Design review of a nanobody against a Kocuria NAD(P)-binding domain-containing protein

The target was an NAD(P)-binding domain-containing protein from Kocuria.

Target sequence: MKLAVVGATGRTGREVVTQALARGHQVQALIRNPDAFQLHHRRLTAIPGDVLEPATLAPLVKGVEAVISAVGIGAQRTPTQVYSAGTQNLLEAMAGTGAQRIITISSGTLADGSTASLGQRAFLSPLLHRLYGASYTDMRHMEQLLEESPAQWTVMRPPYLADRPASGTYRFNTAGITRGIRSLAYPDLAAALLDALQQPDWFRRTVTISG

Starting nanobody, numbered sequentially rather than by an antibody scheme: QVQLVESGGGLVQAGGSLRLSCAASGRTSGTYAVGWFRQAQGKEREFVATINVRIDLTYYTNSVKGRFTISRDDATNTVYLQMNSLKPEDTAIYYCAANTRNSFSSYLTERGYDYWGQGTQVTVSS

A model of the two together, with the target as the first chain:
Amino acid sequence: MKLAVVGATGRTGREVVTQALARGHQVQALIRNPDAFQLHHRRLTAIPGDVLEPATLAPLVKGVEAVISAVGIGAQRTPTQVYSAGTQNLLEAMAGTGAQRIITISSGTLADGSTASLGQRAFLSPLLHRLYGASYTDMRHMEQLLEESPAQWTVMRPPYLADRPASGTYRFNTAGITRGIRSLAYPDLAAALLDALQQPDWFRRTVTISG
Amino acid sequence: QVQLVESGGGLVQAGGSLRLSCAASGRTSGTYAVGWFRQAQGKEREFVATINVRIDLTYYTNSVKGRFTISRDDATNTVYLQMNSLKPEDTAIYYCAANTRNSFSSYLTERGYDYWGQGTQVTVSS
Repeated sequence: MKLAVVGATGRTGREVVTQALARGHQVQALIRNPDAFQLHHRRLTAIPGDVLEPATLAPLVKGVEAVISAVGIGAQRTPTQVYSAGTQNLLEAMAGTGAQRIITISSGTLADGSTASLGQRAFLSPLLHRLYGASYTDMRHMEQLLEESPAQWTVMRPPYLADRPASGTYRFNTAGITRGIRSLAYPDLAAALLDALQQPDWFRRTVTISG
Repeated sequence: QVQLVESGGGLVQAGGSLRLSCAASGRTSGTYAVGWFRQAQGKEREFVATINVRIDLTYYTNSVKGRFTISRDDATNTVYLQMNSLKPEDTAIYYCAANTRNSFSSYLTERGYDYWGQGTQVTVSS
């Protein structure tokens, strides 16, 4: 497939790009400064732009069959609209091209409560909300925007992500129920995001995933 | 299980070129990436470049981007580092290393590499 990737320089994004290329996909990665982009492959194109700059997105989505937004859940303490406003900009750009498939990452089970265990809810302390609360709020806004859109979306809700090699497996459900807090390796999340490309049961679904 | 042998080092004038080779033997089928590292005298060993040998995805540290090119020849299990526009600060012992982990982040650090060559000296004179 021809894929657009947002967040390609982050930990998840680099795994997505690597695995997409290994699966034979062509990848267009949105990169703010392509001259500083350090990855190279004959099927990888760096597209200059910013997801918060709508005018830069038409070249990214031109001729693509799907969009993967792998915007990182890094330690960002400032309020942001990158998840909601960025996804809205992507949806508007996709509408102009006929691309309908979009896969995004949202907050894990720890923030939503609907899939969190009792112990997980007790750990949603003020400190955790101070560090990640703005991102969680913005991700929920993103999820609402996707639900209201006609797009063939999938929202991936991972647990805590770990910097370790791929295990080659992951657990999932589309019913919003996950027990435990088993961490997931970044490359296993990337595998799940790519698996979603051809999973009709995941269309217009939130997928809760764990290690 | 993988043996690596570097070659191609030597003395060159600033602005010159060298091509390093990293020949792999043994059980190479478990390898995801081959990386080049370098260690200048009195400094820690640093990452230079890596290639994912299964898909030919390449990555370079900023100081060598545009001057160095990593490539491979699958028929001979050899990875090359073409070094152009060499500067005196490129003087170092260059090591190749093999990574057997399925994780991109592991390609960028020494800890991700389980098998190492013995190194080859590159000296760039002014």

Every structure and outcome below was computed, and none was confirmed by experiment.

Variant 1. All told, the variant with L57N in CDR2 was predicted to bind the target far more weakly than the starting design. The binder's L57 had nestled against target T18, L39 and H41, and with asparagine there the model found no reliable binding pose. A polar amide was probably a poor substitute for a leucine that covered nonpolar surface.

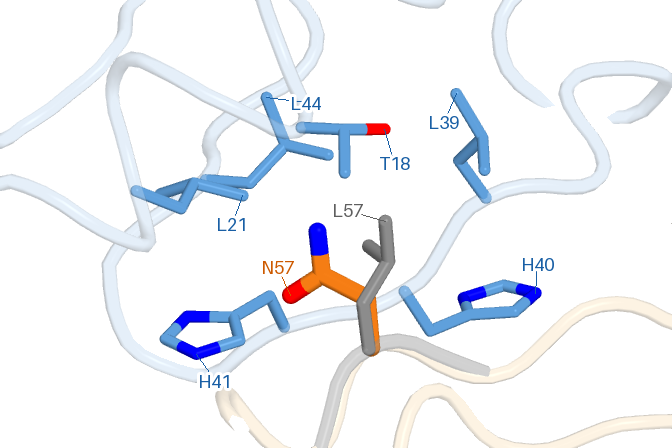
L57N laid onto the earlier design's pose, with the old side chain in gray, the new one in orange, and target T18, L21, L39, H40, H41 and L44 in blue. Here and below, any dashes link polar atoms that lie close in one sampled model; only those that persist from model to model count as bonds in the text.

Variant 2. According to the model, I55V in CDR2 likely had little effect on binding. Like isoleucine, valine rested against target L21 and A22 and hydrogen-bonded through its backbone to target H41. A slightly smaller branched hydrophobic residue apparently sufficed, but it offered no advantage, and I55 stayed.

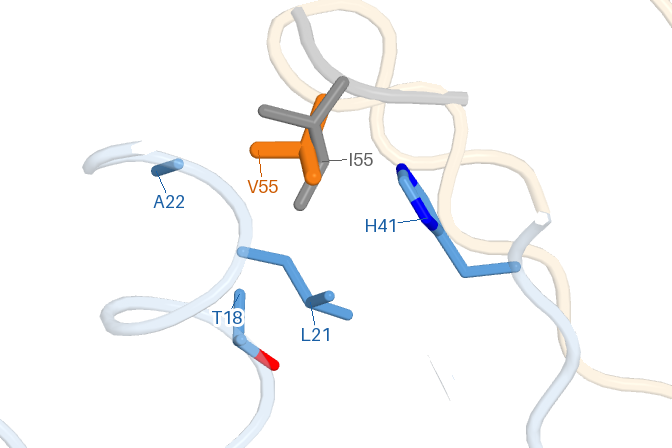
I55V with target T18, L21, A22 and H41.

Variant 3. Relative to the best design so far, Y59H in CDR2 together with S105H in CDR3 made the nanobody a much poorer predicted binder. Its Y59 had lain against target Q38 and L39 and hydrogen-bonded to Q38, while its S105 had hydrogen-bonded to target D163. The variant could not be placed with confidence, and the loss could not be assigned to either histidine alone.

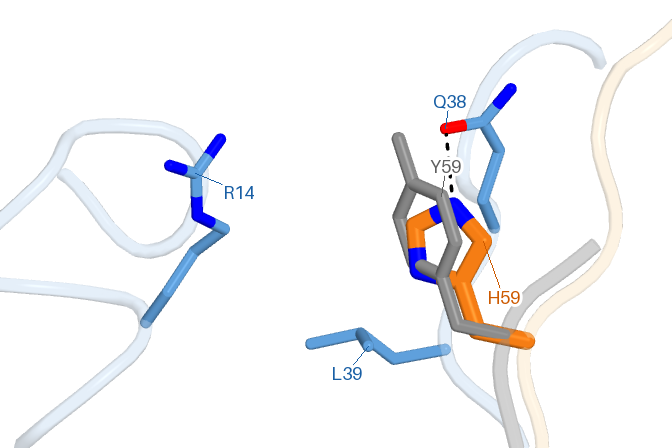
Y59H with target R14, Q38 and L39.

Variant 4. Following S105I in CDR3, the nanobody was expected to bind far more weakly. Isoleucine made a backbone hydrogen bond to target E15, but only pressed against target D163, to which serine had hydrogen-bonded. Covering a carboxylate with a side chain that cannot bond to it is usually costly, which may explain the drop.

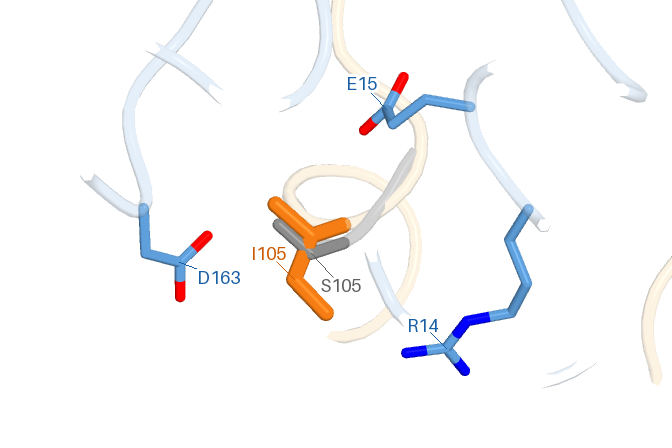
S105I with target R14, E15 and D163.

Variant 5. The variant combining I55T in CDR2 with S103W in CDR3 bound much more weakly in the prediction. The binder's I55 had touched target L21 and A22, and its S103 had sat against target P165. No dependable pose emerged after the edits. Threonine may have been too polar for its patch, or tryptophan too bulky for its space, but neither was tried separately.

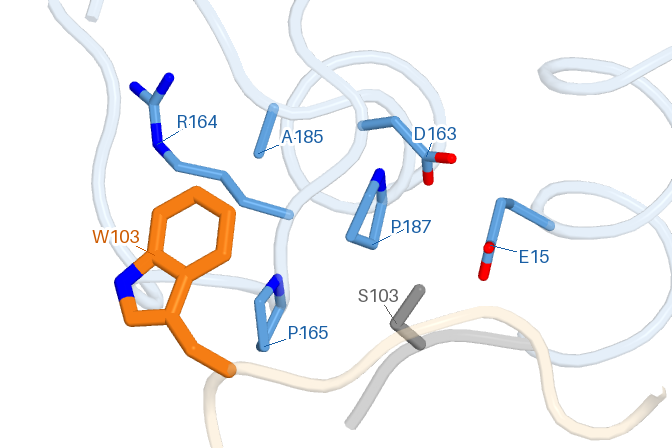
S103W laid onto the earlier design's pose, with target E15, D163, R164, P165, A185 and P187.

Variant 6. From what the model said, F104Y in CDR3 likely diminished binding greatly. The binder's F104 had leaned on target R14 and L39, with its backbone hydrogen-bonded to target E15. Tyrosine adds only a hydroxyl, yet the pose became uncertain, suggesting that this site accommodated a polar ring tip poorly.

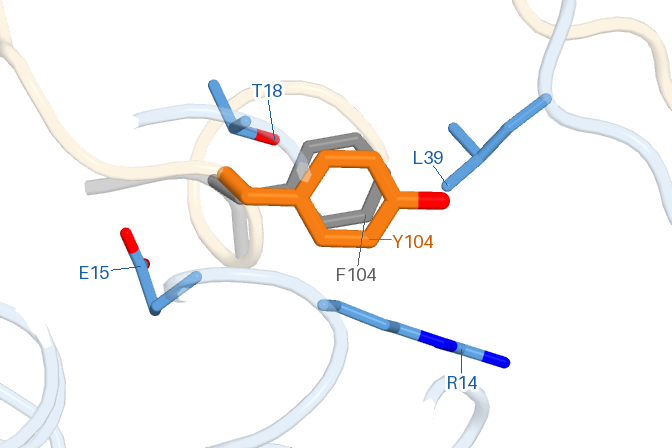
F104Y with target R14, E15, T18 and L39.

Variant 7. Compared with the best design so far, still the starting sequence, G112D in CDR3 made the nanobody a far poorer predicted binder. G112 had no consistent contact with the target and the variant had no trustworthy pose, so contacts did not explain the result. The loop may have needed glycine's backbone freedom or tolerated the added charge badly.

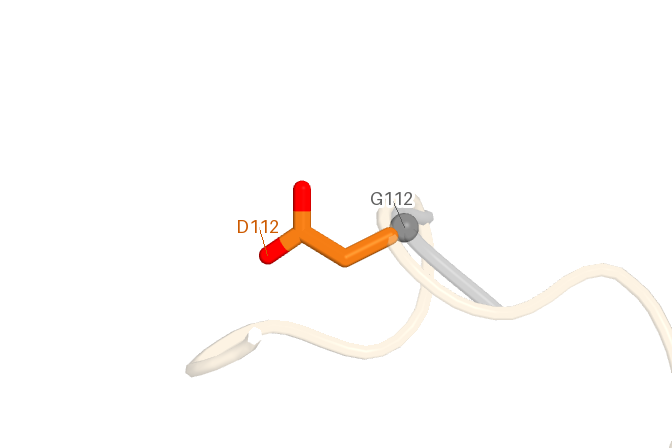
G112D laid onto the earlier design's pose, with no target residue near enough to draw.

Variant 8. Following S105N in CDR3, the nanobody was predicted to bind more strongly. Serine's hydrogen bond to target D163 gave way to bonds with target R14, E15 and the backbone of R11. The asparagine also fitted against R11 and E15 and bonded to E15 through its own backbone, while the binder's F104 gained contact with target T18. An amide both donates and accepts hydrogen bonds, which plausibly suited this helix of mixed charges. This variant became the best design so far.

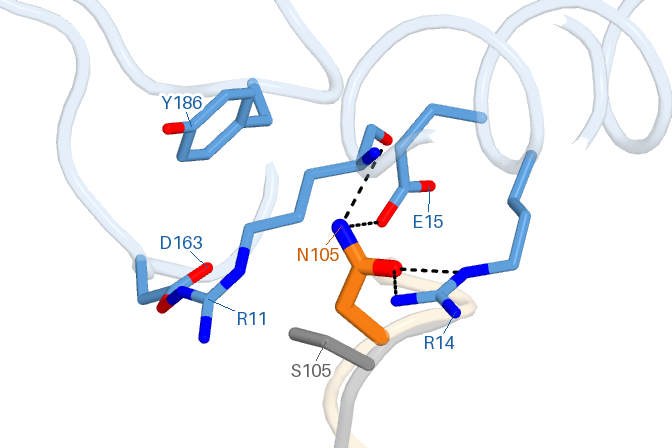
S105N with target R11, R14, E15, D163 and Y186.

Variant 9. Overall, the variant adding F104L in CDR3 was modelled as binding far more weakly. Leucine kept the contacts with target R14, L39 and E15 but no longer reached T18. The binder's N102 also lost its backbone pairing and packing with target A166, and its N105 lost the bond to the backbone of target R11. The phenyl ring therefore seemed to help position the surrounding loop.

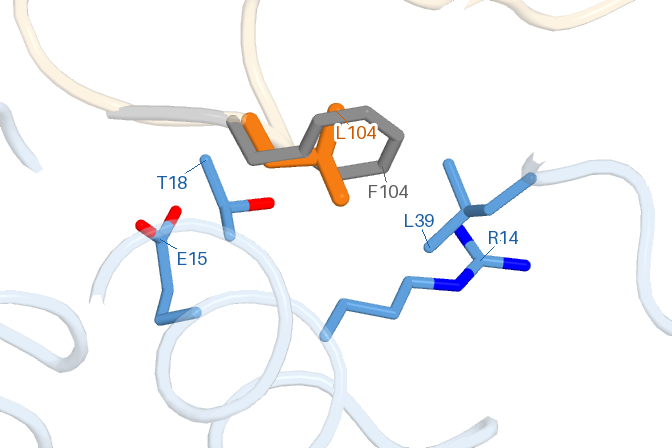
F104L with target R14, E15, T18 and L39.

Variant 10. By the model's account, T58I in CDR2 likely left binding about the same. Both residues made a backbone-to-backbone hydrogen bond with target H40, an interaction that does not use threonine's hydroxyl. The binder's I55 picked up a contact with target T18 without evident benefit, and the variant was not carried forward.

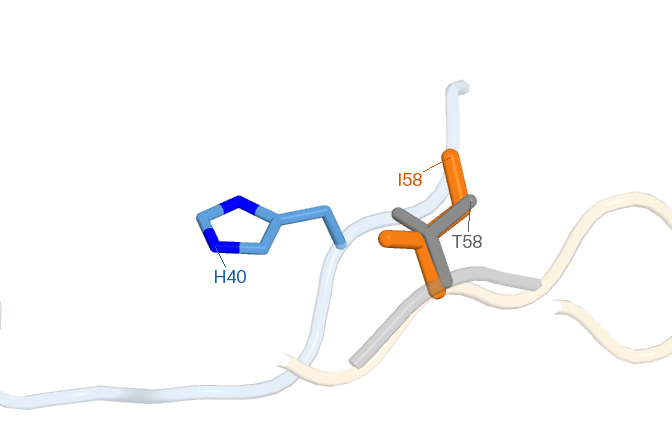
T58I with target H40.

Variant 11. Relative to the best design so far, G30S in CDR1 gave a roughly equivalent predicted binder. Neither glycine nor serine touched the target consistently, so the small added side chain probably had little to influence. G30 was retained.

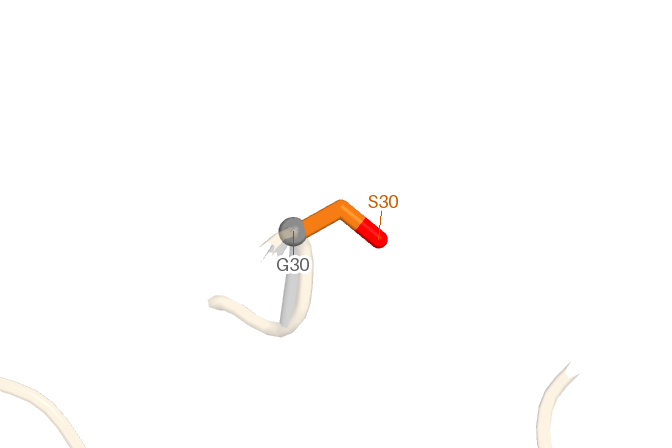
G30S, with no target residue near enough to draw.

Variant 12. After T58N in CDR2, the nanobody was expected to bind more weakly. The backbone hydrogen bond with target H40 persisted, so the contacts did not account for the decline. Threonine and isoleucine are both beta-branched and favor an extended backbone, and asparagine may have supported that shape less well.

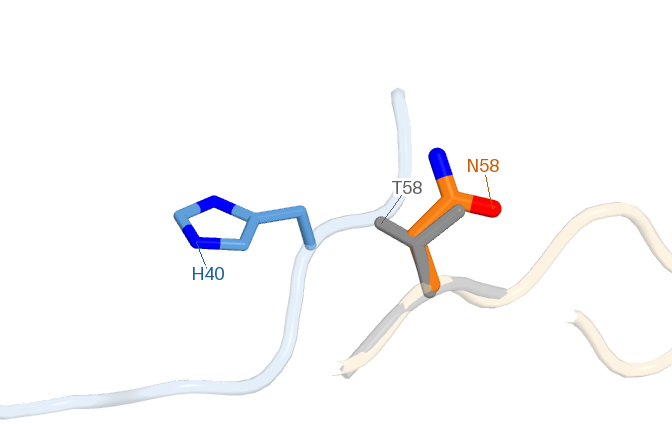
T58N with target H40.

Variant 13. All told, the variant pairing T58I in CDR2 with N99S in CDR3 was predicted to bind more strongly. I58 kept the backbone bond with target H40, and binder position 99 had no stable target contact before or after. Elsewhere, the binder's I55 reached target T18, and its L108 came to rest against target R14 as its F104 lost that contact. Because T58I alone had been neutral, the gain presumably needed N99S, alone or in combination, perhaps through a shift in CDR3. Both edits joined S105N in the best design so far.

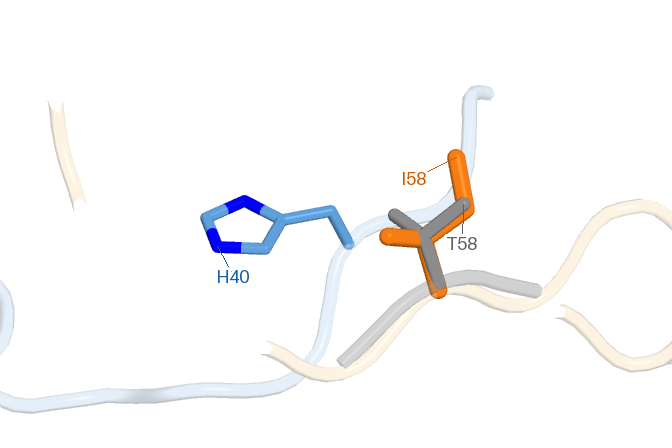
T58I with target H40.

Variant 14. The model indicated that F104Y, now on this updated CDR3, likely weakened binding sharply. Tyrosine kept the contacts with target E15, T18 and L39 and added one with R14. However, packing was lost between binder I55 and target T18, binder N62 and target Q38, and binder R101 and target P165. Making room for the hydroxyl may have nudged the whole nanobody out of its close fit.

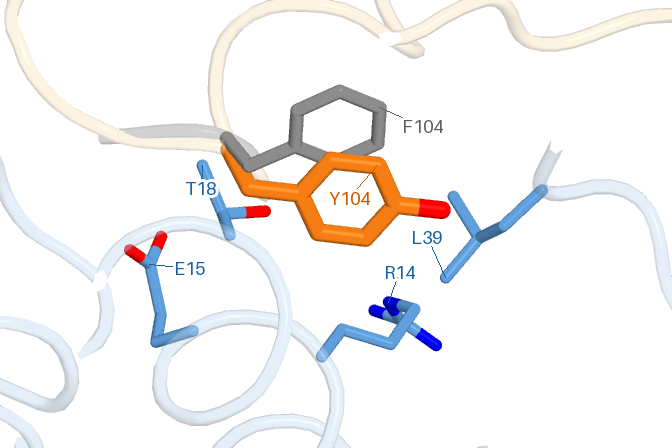
F104Y with target R14, E15, T18 and L39.

Variant 15. Against the best design so far, the reversions I58T in CDR2 and N105S in CDR3 made a much poorer predicted binder. Position 58 still bonded to target H40. Serine kept the backbone bond to target E15 and returned to D163, giving up asparagine's other contacts with R11, R14 and E15. The binder's F104 traded target T18 for R14, its L108 left R14, and its N62 stopped packing against target Q38. Losing the amide's network was a likely contributor, although the two edits were not separated here.

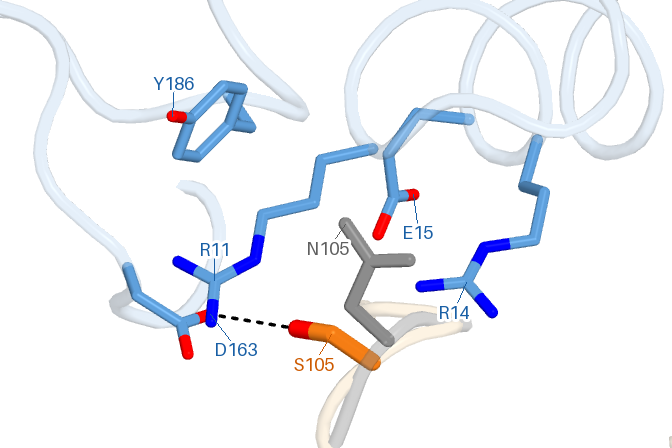
N105S with target R11, R14, E15, D163 and Y186.

Variant 16. Following I58T in CDR2 and N105D in CDR3, computed binding was far weaker. Aspartate formed a salt bridge with target R14, but lost asparagine's network and sat near the like charge of target D163. Position 58 kept its bond to target H40, and the binder's F104 regained target R14. Meanwhile, binder I55 left target T18, and target Q38 lost its backbone pairing with binder Y60 and its packing with binder N62. Repulsion and the missing hydrogen-bond donor plausibly outweighed the salt bridge, though I58T may have shared in the loss.

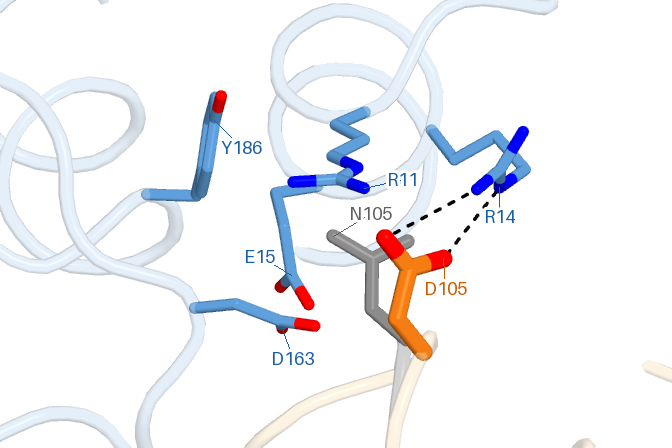
N105D with target R11, R14, E15, D163 and Y186.

The best design overall was variant 13, carrying T58I, N99S and S105N. It was predicted to bind far more strongly than the starting nanobody, with a confidently modelled interface.

Final sequence: QVQLVESGGGLVQAGGSLRLSCAASGRTSGTYAVGWFRQAQGKEREFVATINVRIDLIYYTNSVKGRFTISRDDATNTVYLQMNSLKPEDTAIYYCAASTRNSFNSYLTERGYDYWGQGTQVTVSS

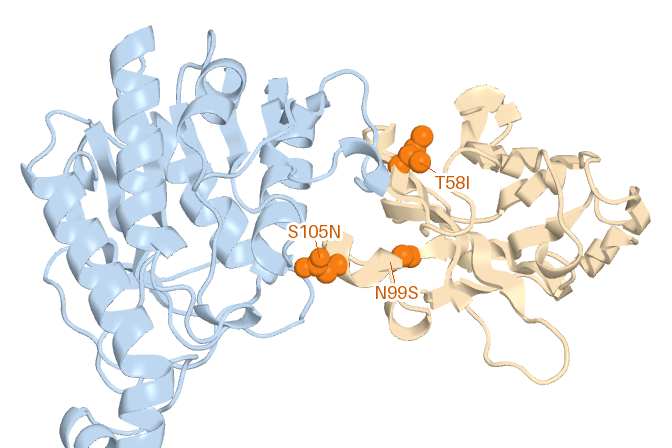
The whole final complex, with the target in pale blue, the binder in pale orange and the side chains that differ from the start as orange spheres.

In CDR2, the predictions favored nonpolar side chains against the target patch of T18, L21, A22, L39 and H41: leucine at binder position 57, and isoleucine or valine at 55. Position 58 paired with target H40 through its backbone and did best with a beta-branched residue. The binder's Y59 and framework residues Y60, N62 and K65 held the target stretch from D35 to H40, though none was edited on its own.

In CDR3, the predictions favored phenylalanine at 104, against target T18 and L39, and a neutral amide at 105, among target R11, R14 and E15. Binder residues 101 to 103 lay along target P165 and A166, and S99 was favored in the company of I58. The predictions argued against asparagine at 57 or 58, tyrosine or leucine at 104, isoleucine at 105 and aspartate at 112. Threonine at 55, histidine at 59, tryptophan at 103, and histidine or aspartate at 105 also looked unfavorable, but were seen only in paired edits.